# Changing a minibinder's interface with a CutC homolog

The target is the copper homeostasis protein CutC homolog from Sordariomycetidae, possibly a single domain of it: MPQHKLEIPIFSPAAAKDAASLGAHRIELNAAGSYPVGGLTPSLSELSALLAQLGQQSPRIPIRIMIRPRGAPGAPGQPDFIYSAPELASMRDAIAGFKASGLLDAGRGDGFVFGALLHRTADGHGAVAVDVPSNSDLVTLARPFPDLPDFS

The starting design is a minibinder of 66 residues: MKKRYTITIFAEEDGELKASSIAENLTEEEAEETVDKLLESYDNIYGIFVEADDGSFLYFFAFVVA

The predicted pose of the binder on its target:
């Protein structure tokens, strides 16, 4: 049987050392207080605090940042993972902000967790599908490689 | 009346990001096994979406190294 990597979601930067002690291969960081809705985008301060908890010890466990502007519905009728244009823009802004911070290290496997769905029909009924254009934009923004050809 | 699952991957193929249905009519156990094999075998997958035939889904996730 192939061995599964252990990823532990945390909802407080202070839990980072406990997750490491449990043998996590990777930590998923979520906003404080977002556990009941399944995790939301954390702040840059929360990422900074997590890194301070892990310290300078080597090797550092890779971190995945939740990018999720709205959580699991608390009431019927509110969709999950189906985002409005402003919500998608907030996801793009969050990814860009985390990347611009300089706190992430692709060489250690730091990165993002996200996903968008859409309804197949405009009336909001019927099956969902992968939102290919939205996920393509987000992946392009998030990954470390530029869109431009490499000439070197 | 057991649900049947379809697995869609979101991956880069020939320089293009695509969603592709790679397995259909799976039981829940078959779907879980297939996801495990995909995660083990492919390093260009950005997302896996597992949808039941009743429109519900088992899970959806994407992850991207920054």
């Amino acid at each position: 049987m192939p061995q599964h990597k252990l990823e532990i979601p945390i909802f407080s930067p202070a839990a980072a050392k406990d997750a490491a002690s449990l043998g996590a291969h990777r930590i998923e960081l979520n906003a404080a207080g977002s556990y009941p809705v399944g995790g939301l985008t954390p702040s840059l301060s929360e990422l900074s605090a997590l890194l301070a908890q892990l310290g300078q010890q080597s090797p550092r466990i890779p971190i995945r940042i939740m990018i999720r502007p709205r959580g699991a519905p608390g009431a019927p009728g509110q969709p999950d993972f189906i985002y409005s244009a402003p919500e998608l823009a907030s996801m793009r802004d969050a990814i860009a902000g985390f990347k611009a911070s300089g706190l992430l290290d692709a060489g250690r496997g730091d990165g993002f967790v996200f996903g968008a769905l859409l309804h197949r029909t405009a009336d909001g009924h019927g099956a969902v599908a992968v939102d290919v254009p939205s996920n393509s934009d987000l992946v392009t923004l998030a990954r470390p490689f530029p869109d431009l050809p490499d000439f070197s | 009346m057991k649900k049947r699952y379809t697995i869609t991957i979101f991956a880069e193929e020939d320089g293009e990001l695509k969603a592709s249905s790679i397995a259909e009519n799976l039981t829940e156990e078959e779907a879980e096994e297939t996801v495990d094999k995909l995660l083990e075998s492919y390093d260009n997958i950005y997302g896996i979406f597992v949808e039941a035939d009743d429109g519900s889904f088992l899970y959806f996730f994407a992850f991207v190294v920054a």

The site combines an exposed strand with a mostly nonpolar surface. Binder strand 4 and the tail after it form backbone hydrogen bonds with target D110, F112 and F114. Binder F49 and A19 meet a patch made of target L117, V128 and V130. Binder F10, L17 and Y46 lie against the target helix bearing V132, N135, S136 and V139, while binder E12 and Y46 engage target R143 just beyond it.

All structures and outcomes described here are computed predictions, plausible but not verified by measurement. Each step alters the parent, the best design so far, and its changes are carried forward only if they improve on it.

## The binder's sheet and the surface around target V130

Step 1. In the F10->L variant, predicted recognition of the target is about equal to that of the parent. On binder strand 1, F10 touches target V132, N135 and S136, whereas leucine reaches only N135. Elsewhere, binder A19 gains contact with target V132 and binder E51 forms a salt bridge with target R120, which may offset the loss. The parent keeps F10.

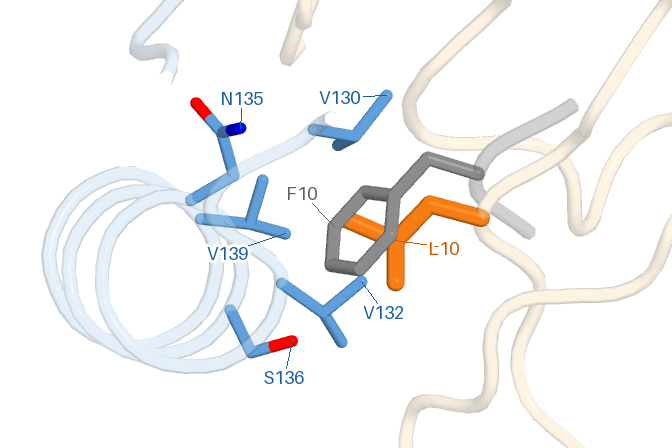
F10->L, with the old side chain in gray, the new one in orange, and target V130, V132, N135, S136 and V139 in blue. Here and below, any dashes link polar atoms that lie close in one sampled model; the text follows the consensus of the predictions, so the two can differ.

Step 2. Swapped into the parent, the A19->P change impairs predicted binding. Alanine on binder strand 2 rests against target V130, while proline meets target V132 instead, and binder F60 loses touch with target A116. Proline lacks a backbone amide hydrogen and restricts the chain's geometry, so it probably sits poorly in this strand.

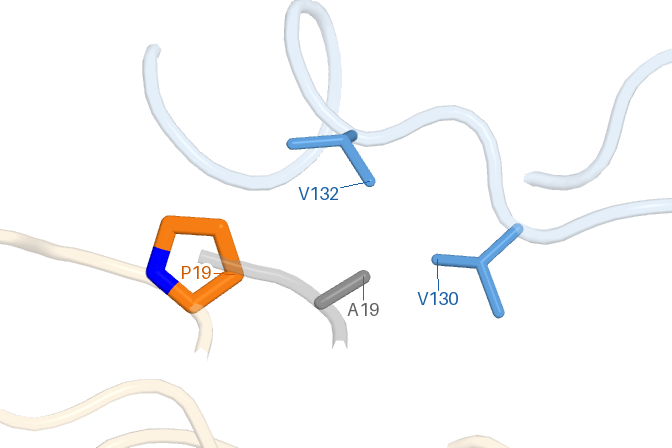
A19->P beside target V130 and V132.

Step 3. If E51->F is introduced into the binder, binding is predicted to improve greatly. Glutamate on binder strand 3 only grazes target V128, but phenylalanine lies across target L117, V128, A129 and V130. Binder G55 also gains a backbone hydrogen bond with target V128, although binder F60 loses target A116 and L117. The likely explanation is that a broad nonpolar ring covers a greasy patch that offers a carboxylate little. This variant becomes the parent.

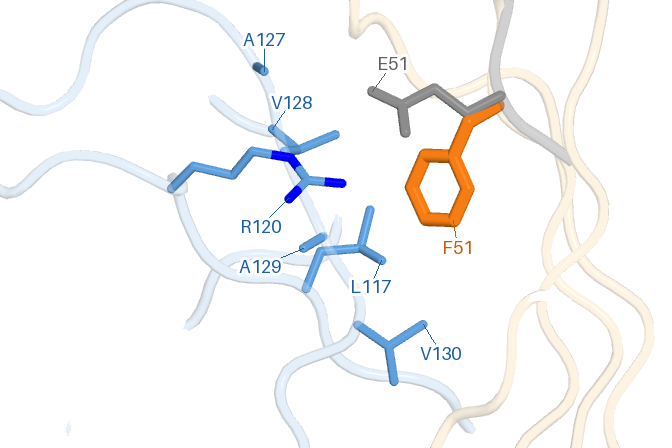
E51->F with target L117, R120, V128, A129 and V130.

Step 4. In the E12->Q + F51->L variant, predicted recognition is far poorer than in the parent. Binder position 12 trades its salt bridge with target R143 for a hydrogen bond. Leucine at 51 retains target L117 and V130 but no longer reaches V128 or A129. Both the lost charge and the smaller side chain could matter, and this step cannot separate them.

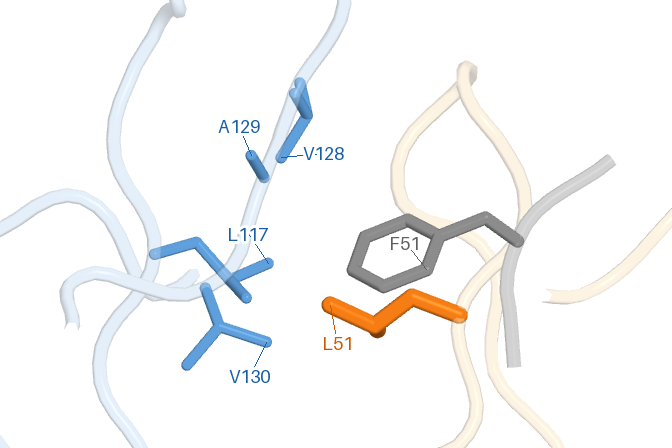
F51->L with target L117, V128, A129 and V130.

## The loop before strand 4 and its neighbours

Step 5. Swapped into the parent, F57->M + F61->K boosts predicted binding. Methionine in the binder's loop touches target F81 and L117, just as phenylalanine does, and position 61 on strand 4 has no lasting target contact with either side chain. The contacts therefore do not explain the gain, and neither change can be credited alone. Both join F51 in the new parent.

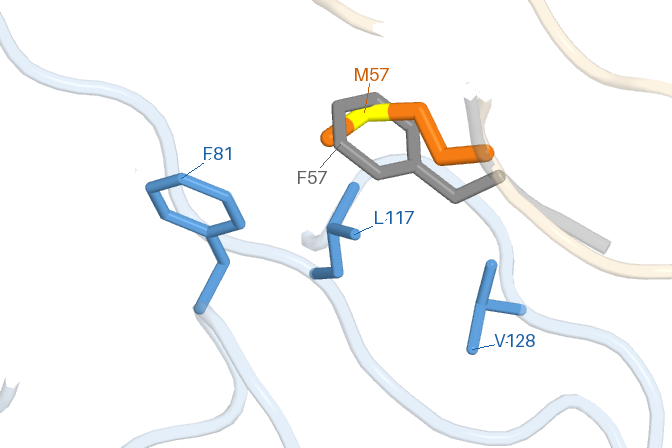
F57->M with target F81, L117 and V128.

Step 6. If F49->L is introduced, binding is expected to weaken sharply. F49 on binder strand 3 spans target G115, L117 and V130, and leucine gives up L117. The backbone hydrogen bond between binder G55 and target V128 disappears too. Since leucine is also nonpolar, the result suggests that the ring's size and shape matter, perhaps by helping to seat the nearby loop.

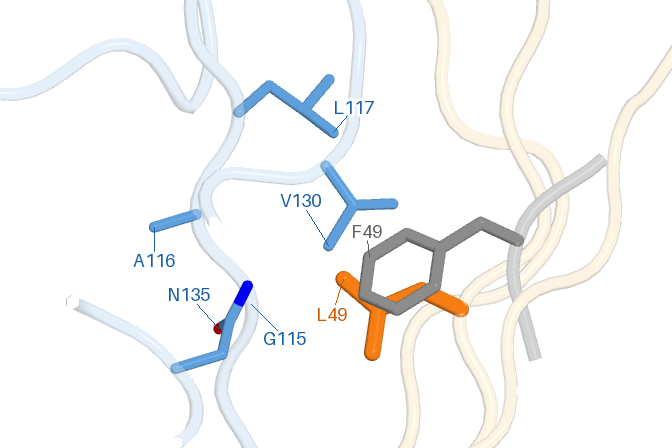
F49->L with target G115, A116, L117, V130 and N135.

Step 7. In the S56->W variant, modelled recognition is poorer than in the parent. Serine in the binder's loop brushes target V128, while tryptophan makes equally slight contact with target Q78 and D80. The large ring apparently finds polar neighbours and no pocket in which to bury itself.

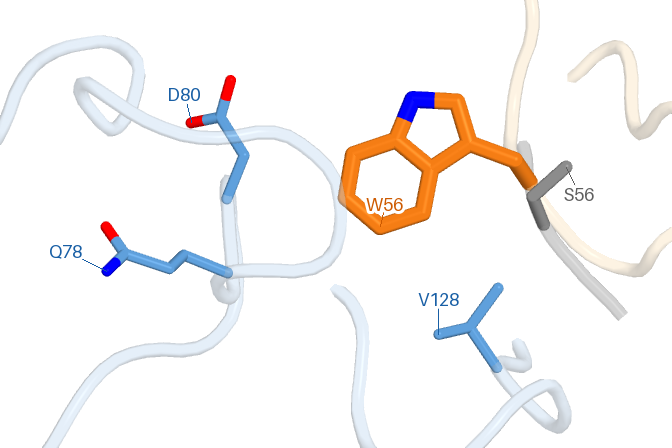
S56->W with target Q78, D80 and V128.

## Strand 4 and the face of the sheet

Step 8. Swapped into the parent, E12->Q + A19->M severely impairs predicted binding. In the parent, binder E12 pairs with target R143 and binder A19 sits against target V130. The variant cannot be placed reliably on the target, so its contacts are unknown. Methionine may crowd a space suited to alanine, and glutamine removes a charge, but neither explanation is tested alone.

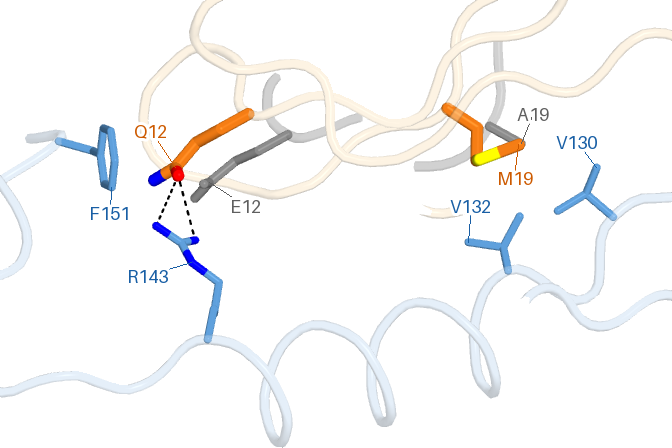
E12->Q + A19->M with target V130, V132, R143 and F151.

Step 9. If F63->Q is introduced, binding is predicted to weaken. F63 on binder strand 4 lies against target R64, D110 and G111, whereas glutamine only skims target R64 and F112. An aromatic ring offers a flat surface to an arginine side chain and to the exposed backbone at a glycine, and a flexible amide probably covers them less well.

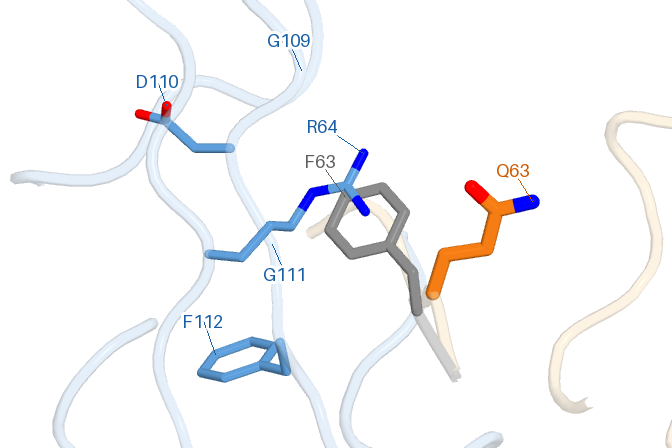
F63->Q with target R64, G109, D110, G111 and F112.

Step 10. In the T8->E variant, predicted recognition falls far below the parent's. Threonine on binder strand 1 has only marginal contact with target V130, and glutamate has marginal contact with target R120 and V130. So small a difference does not explain so large a loss. One possibility is the cost of bringing a charge next to the nonpolar patch without a firm salt bridge to compensate.

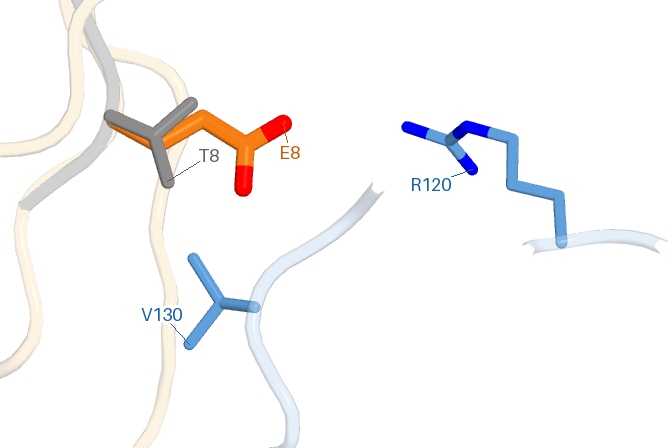
T8->E beside target R120 and V130.

Step 11. Swapped into the parent, the A62->V change strongly impairs computed binding. In this parent, alanine on binder strand 4 lightly touches target F112, V113 and F114. Valine presses against target F114 and G115 and makes a backbone hydrogen bond with F114, yet binder F49 loses target G115 and binder F63 loses target R64. The extra bulk may displace its neighbours, which shows why a local gain must be weighed against the whole interface.

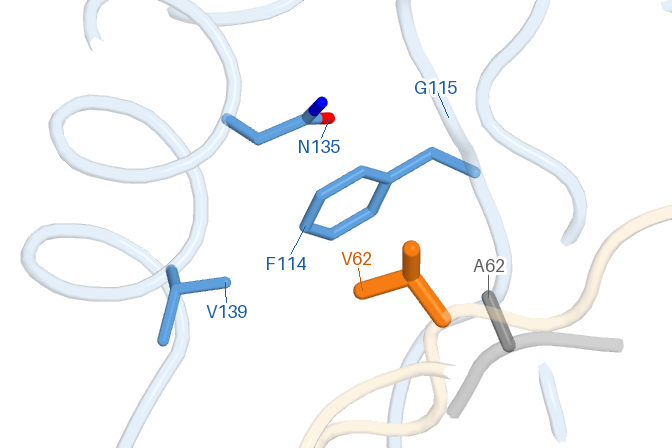
A62->V with target F114, G115, N135 and V139.

Step 12. If F49->L + F51->Q is introduced, binding is expected to weaken greatly. Leucine at 49 keeps target L117 and V130 and exchanges G115 for V128. Glutamine at 51 leaves target L117, A129 and V130, lying instead by A127 and V128 and hydrogen bonding to the V128 backbone, while binder G55 loses its own bond there. F49->L is already very costly alone, so the glutamine's share is uncertain.

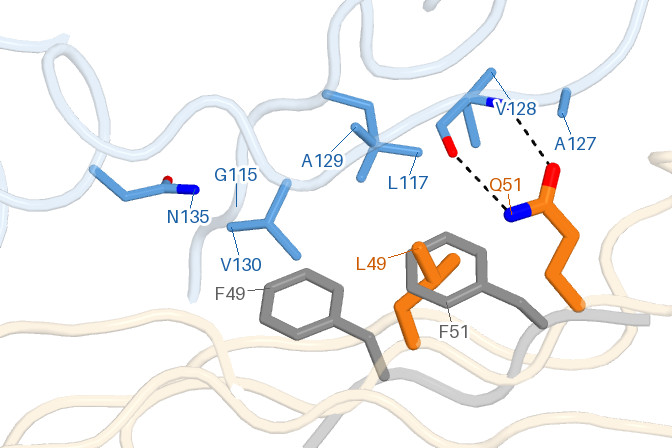
F49->L + F51->Q with target G115, L117, A127, V128, A129 and V130.

Step 13. In the A62->V + F63->Q variant, modelled recognition is far poorer than in the parent. Valine again meets target F114 and G115, and binder F49 again loses G115. Glutamine hydrogen bonds to target R64 and touches V113, but gives up the ring's contacts with D110 and G111. Binder K61 gains a salt bridge with target E7. These new polar contacts apparently cannot make up for two changes that each fare badly alone.

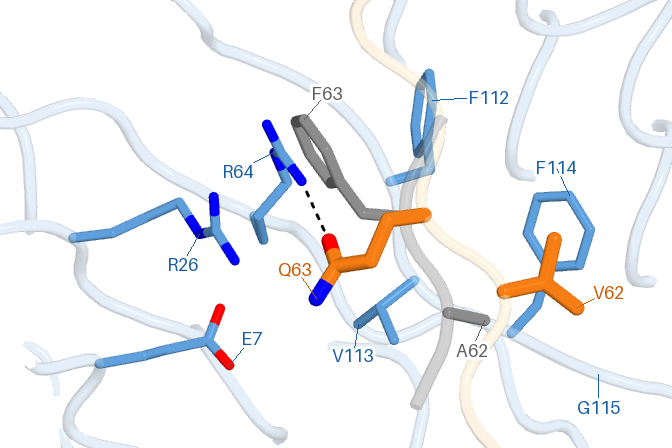
A62->V + F63->Q with target E7, R64, V113, F114 and G115.

Step 14. Swapped into the parent, the F49->I change greatly impairs predicted binding. Of the ring's target partners, G115, L117 and V130, isoleucine keeps only V130. The backbone hydrogen bond from binder G55 to target V128 is lost, as it is with leucine. The similar outcomes for two differently branched side chains support the inference that this position needs phenylalanine's reach and flat face.

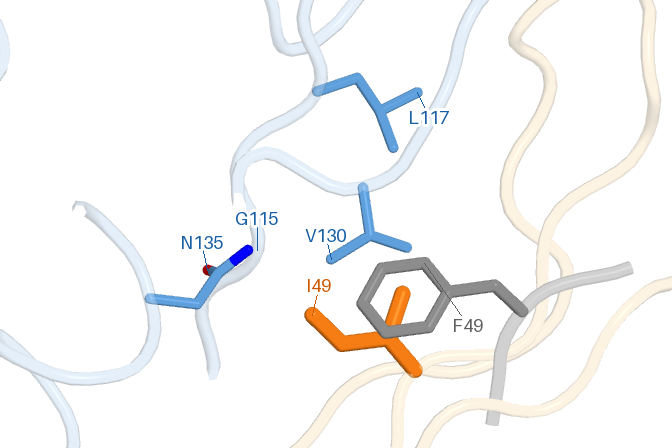
F49->I with target G115, L117, V130 and N135.

Step 15. If M57->I + F63->Q is introduced, binding is predicted to weaken sharply. Binder M57 reaches target F81 and L117, while the shorter isoleucine reaches only L117. Glutamine at 63 now hydrogen bonds to target E7, R26 and R64, but again leaves D110 and G111. The loss is larger than with F63->Q alone, which suggests that isoleucine adds a cost in this pairing, possibly by uncovering target F81.

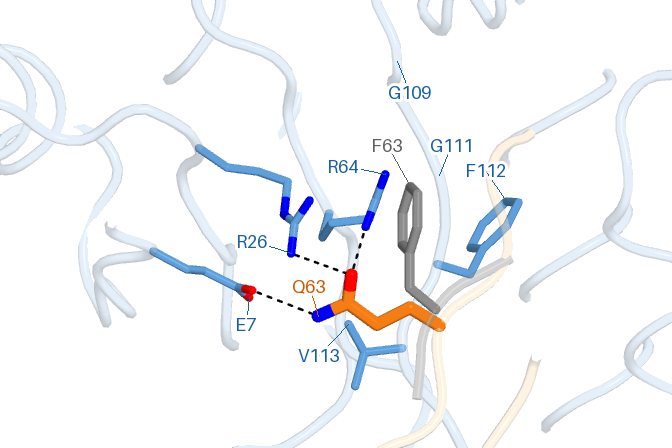
F63->Q with target E7, R26, R64, G111 and V113.

Step 16. In the L17->F + F51->Q variant, predicted recognition is much poorer than in the parent. On binder strand 2, leucine and phenylalanine both touch target S136 and V139. Glutamine at 51 replaces the ring's broad nonpolar contact with a hydrogen bond to the backbone of target V128, and binder G55 loses its bond to that residue. The contacts point to position 51 as the likelier cause, although L17->F is not tested separately.

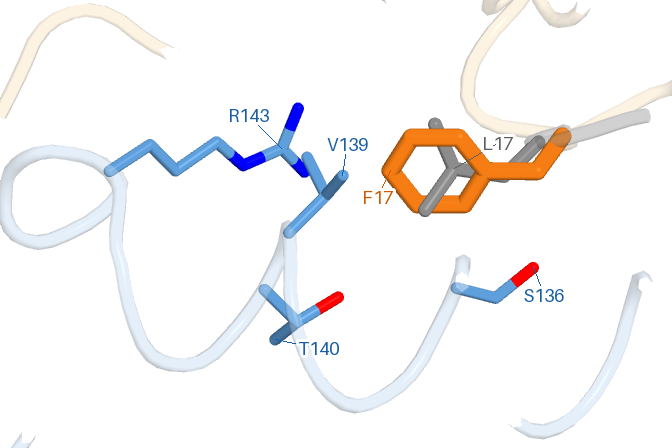
L17->F with target S136, V139, T140 and R143.

Step 17. Swapped into the parent, the V64->L change severely impairs modelled binding. Valine on binder strand 4 fits against target F114, A142 and R143 while its backbone hydrogen bonds to target F112. Leucine retains only the F114 contact, and neighbouring binder F63 loses target R64. Valine's compact, beta-branched shape suits a strand, and the longer leucine probably pushes this segment away from its backbone partner.

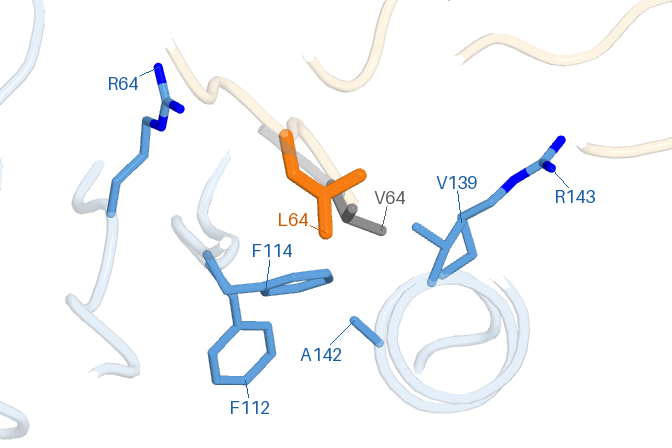
Binder V64->L with target R64, F112, F114, A142 and R143.

## The region around target V139 and R143

Step 18. If E12->Y + Y46->A is introduced, binding is expected to weaken greatly. In the parent, binder E12 forms a salt bridge with target R143, and binder Y46 hydrogen bonds to the same arginine while leaning on target V139. No dependable arrangement of the complex emerges for the variant. Replacing both of these partners of the arginine is a plausible cause, though their separate contributions are unknown.

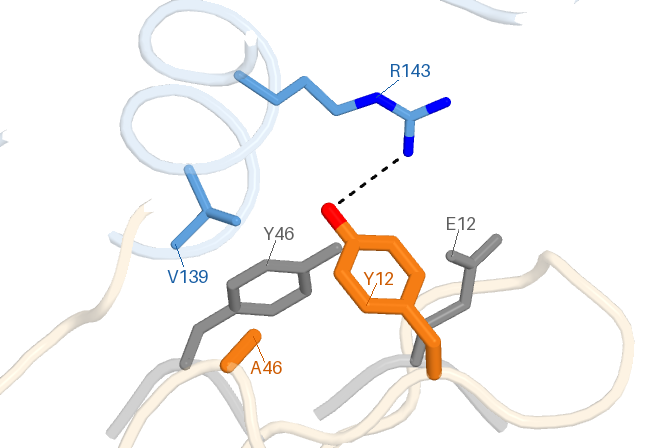
E12->Y + Y46->A beside target V139 and R143.

Step 19. In the F10->Y + Y46->P variant, predicted recognition is far poorer than in the parent. The parent's F10 covers target V132, N135, S136 and V139, and its Y46 engages target V139 and R143. The variant's position on the target is too uncertain for contacts to be read. Proline removes the tyrosine side chain and may distort binder strand 3, while the added hydroxyl at 10 may be hard to bury. Either could contribute.

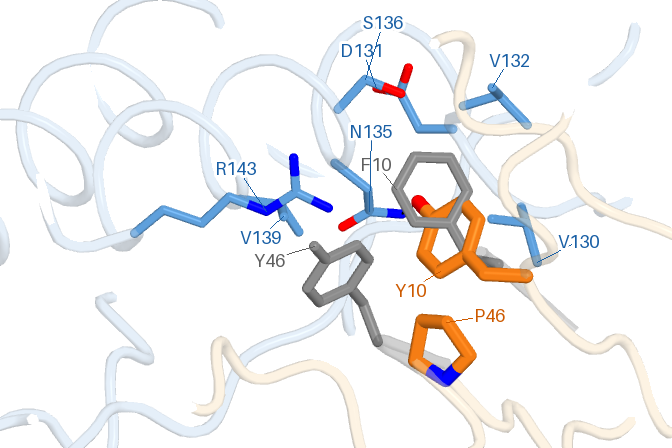
F10->Y + Y46->P with target V132, N135, S136, V139 and R143.

## The whole interface

The best design carries E51->F + F57->M + F61->K. Its interface is modelled with confidence, and its predicted binding is far better than that of the starting design.

Its sequence is: MKKRYTITIFAEEDGELKASSIAENLTEEEAEETVDKLLESYDNIYGIFVFADDGSMLYFKAFVVA

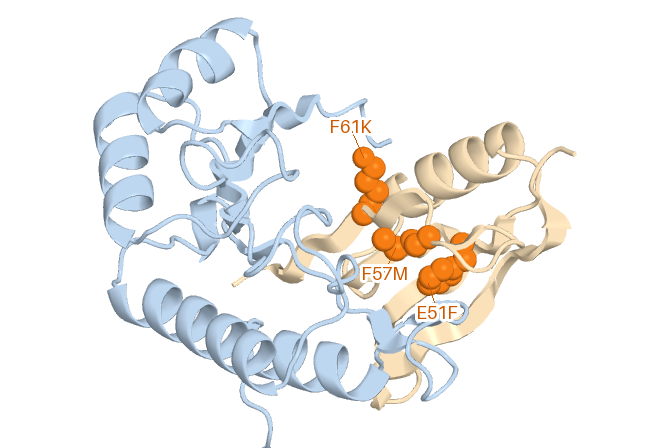
The final complex, with the target in pale blue, the binder in pale orange, and the side chains that differ from the start as orange spheres.

The predictions favor aromatic rings at binder positions 49 and 51, covering the target's nonpolar patch around L117, V128 and V130. Phenylalanine at 51 gives the clearest gain, while leucine or isoleucine at 49 is very costly. Glutamate near this patch, at binder position 8 or 51, is best avoided.

Along binder strand 4, they favor backbone pairing with the target and closely fitted side chains: a small alanine at 62, a flat phenylalanine at 63 and a compact valine at 64. Even a little extra bulk at 62 or 64 is disfavored. Binder M57 and K61 are supported as a pair, while proline at 19 and tryptophan at 56 each lower predicted binding.

Against the target helix, the favored design keeps nonpolar side chains at binder positions 10 and 17, with leucine about as good as phenylalanine at 10. It also offers target R143 an acidic partner at 12 and a tyrosine at 46, although the evidence for these comes only from combined changes. Overall, the predictions favor well-fitted nonpolar coverage and intact backbone pairing over new side-chain hydrogen bonds gained at their expense.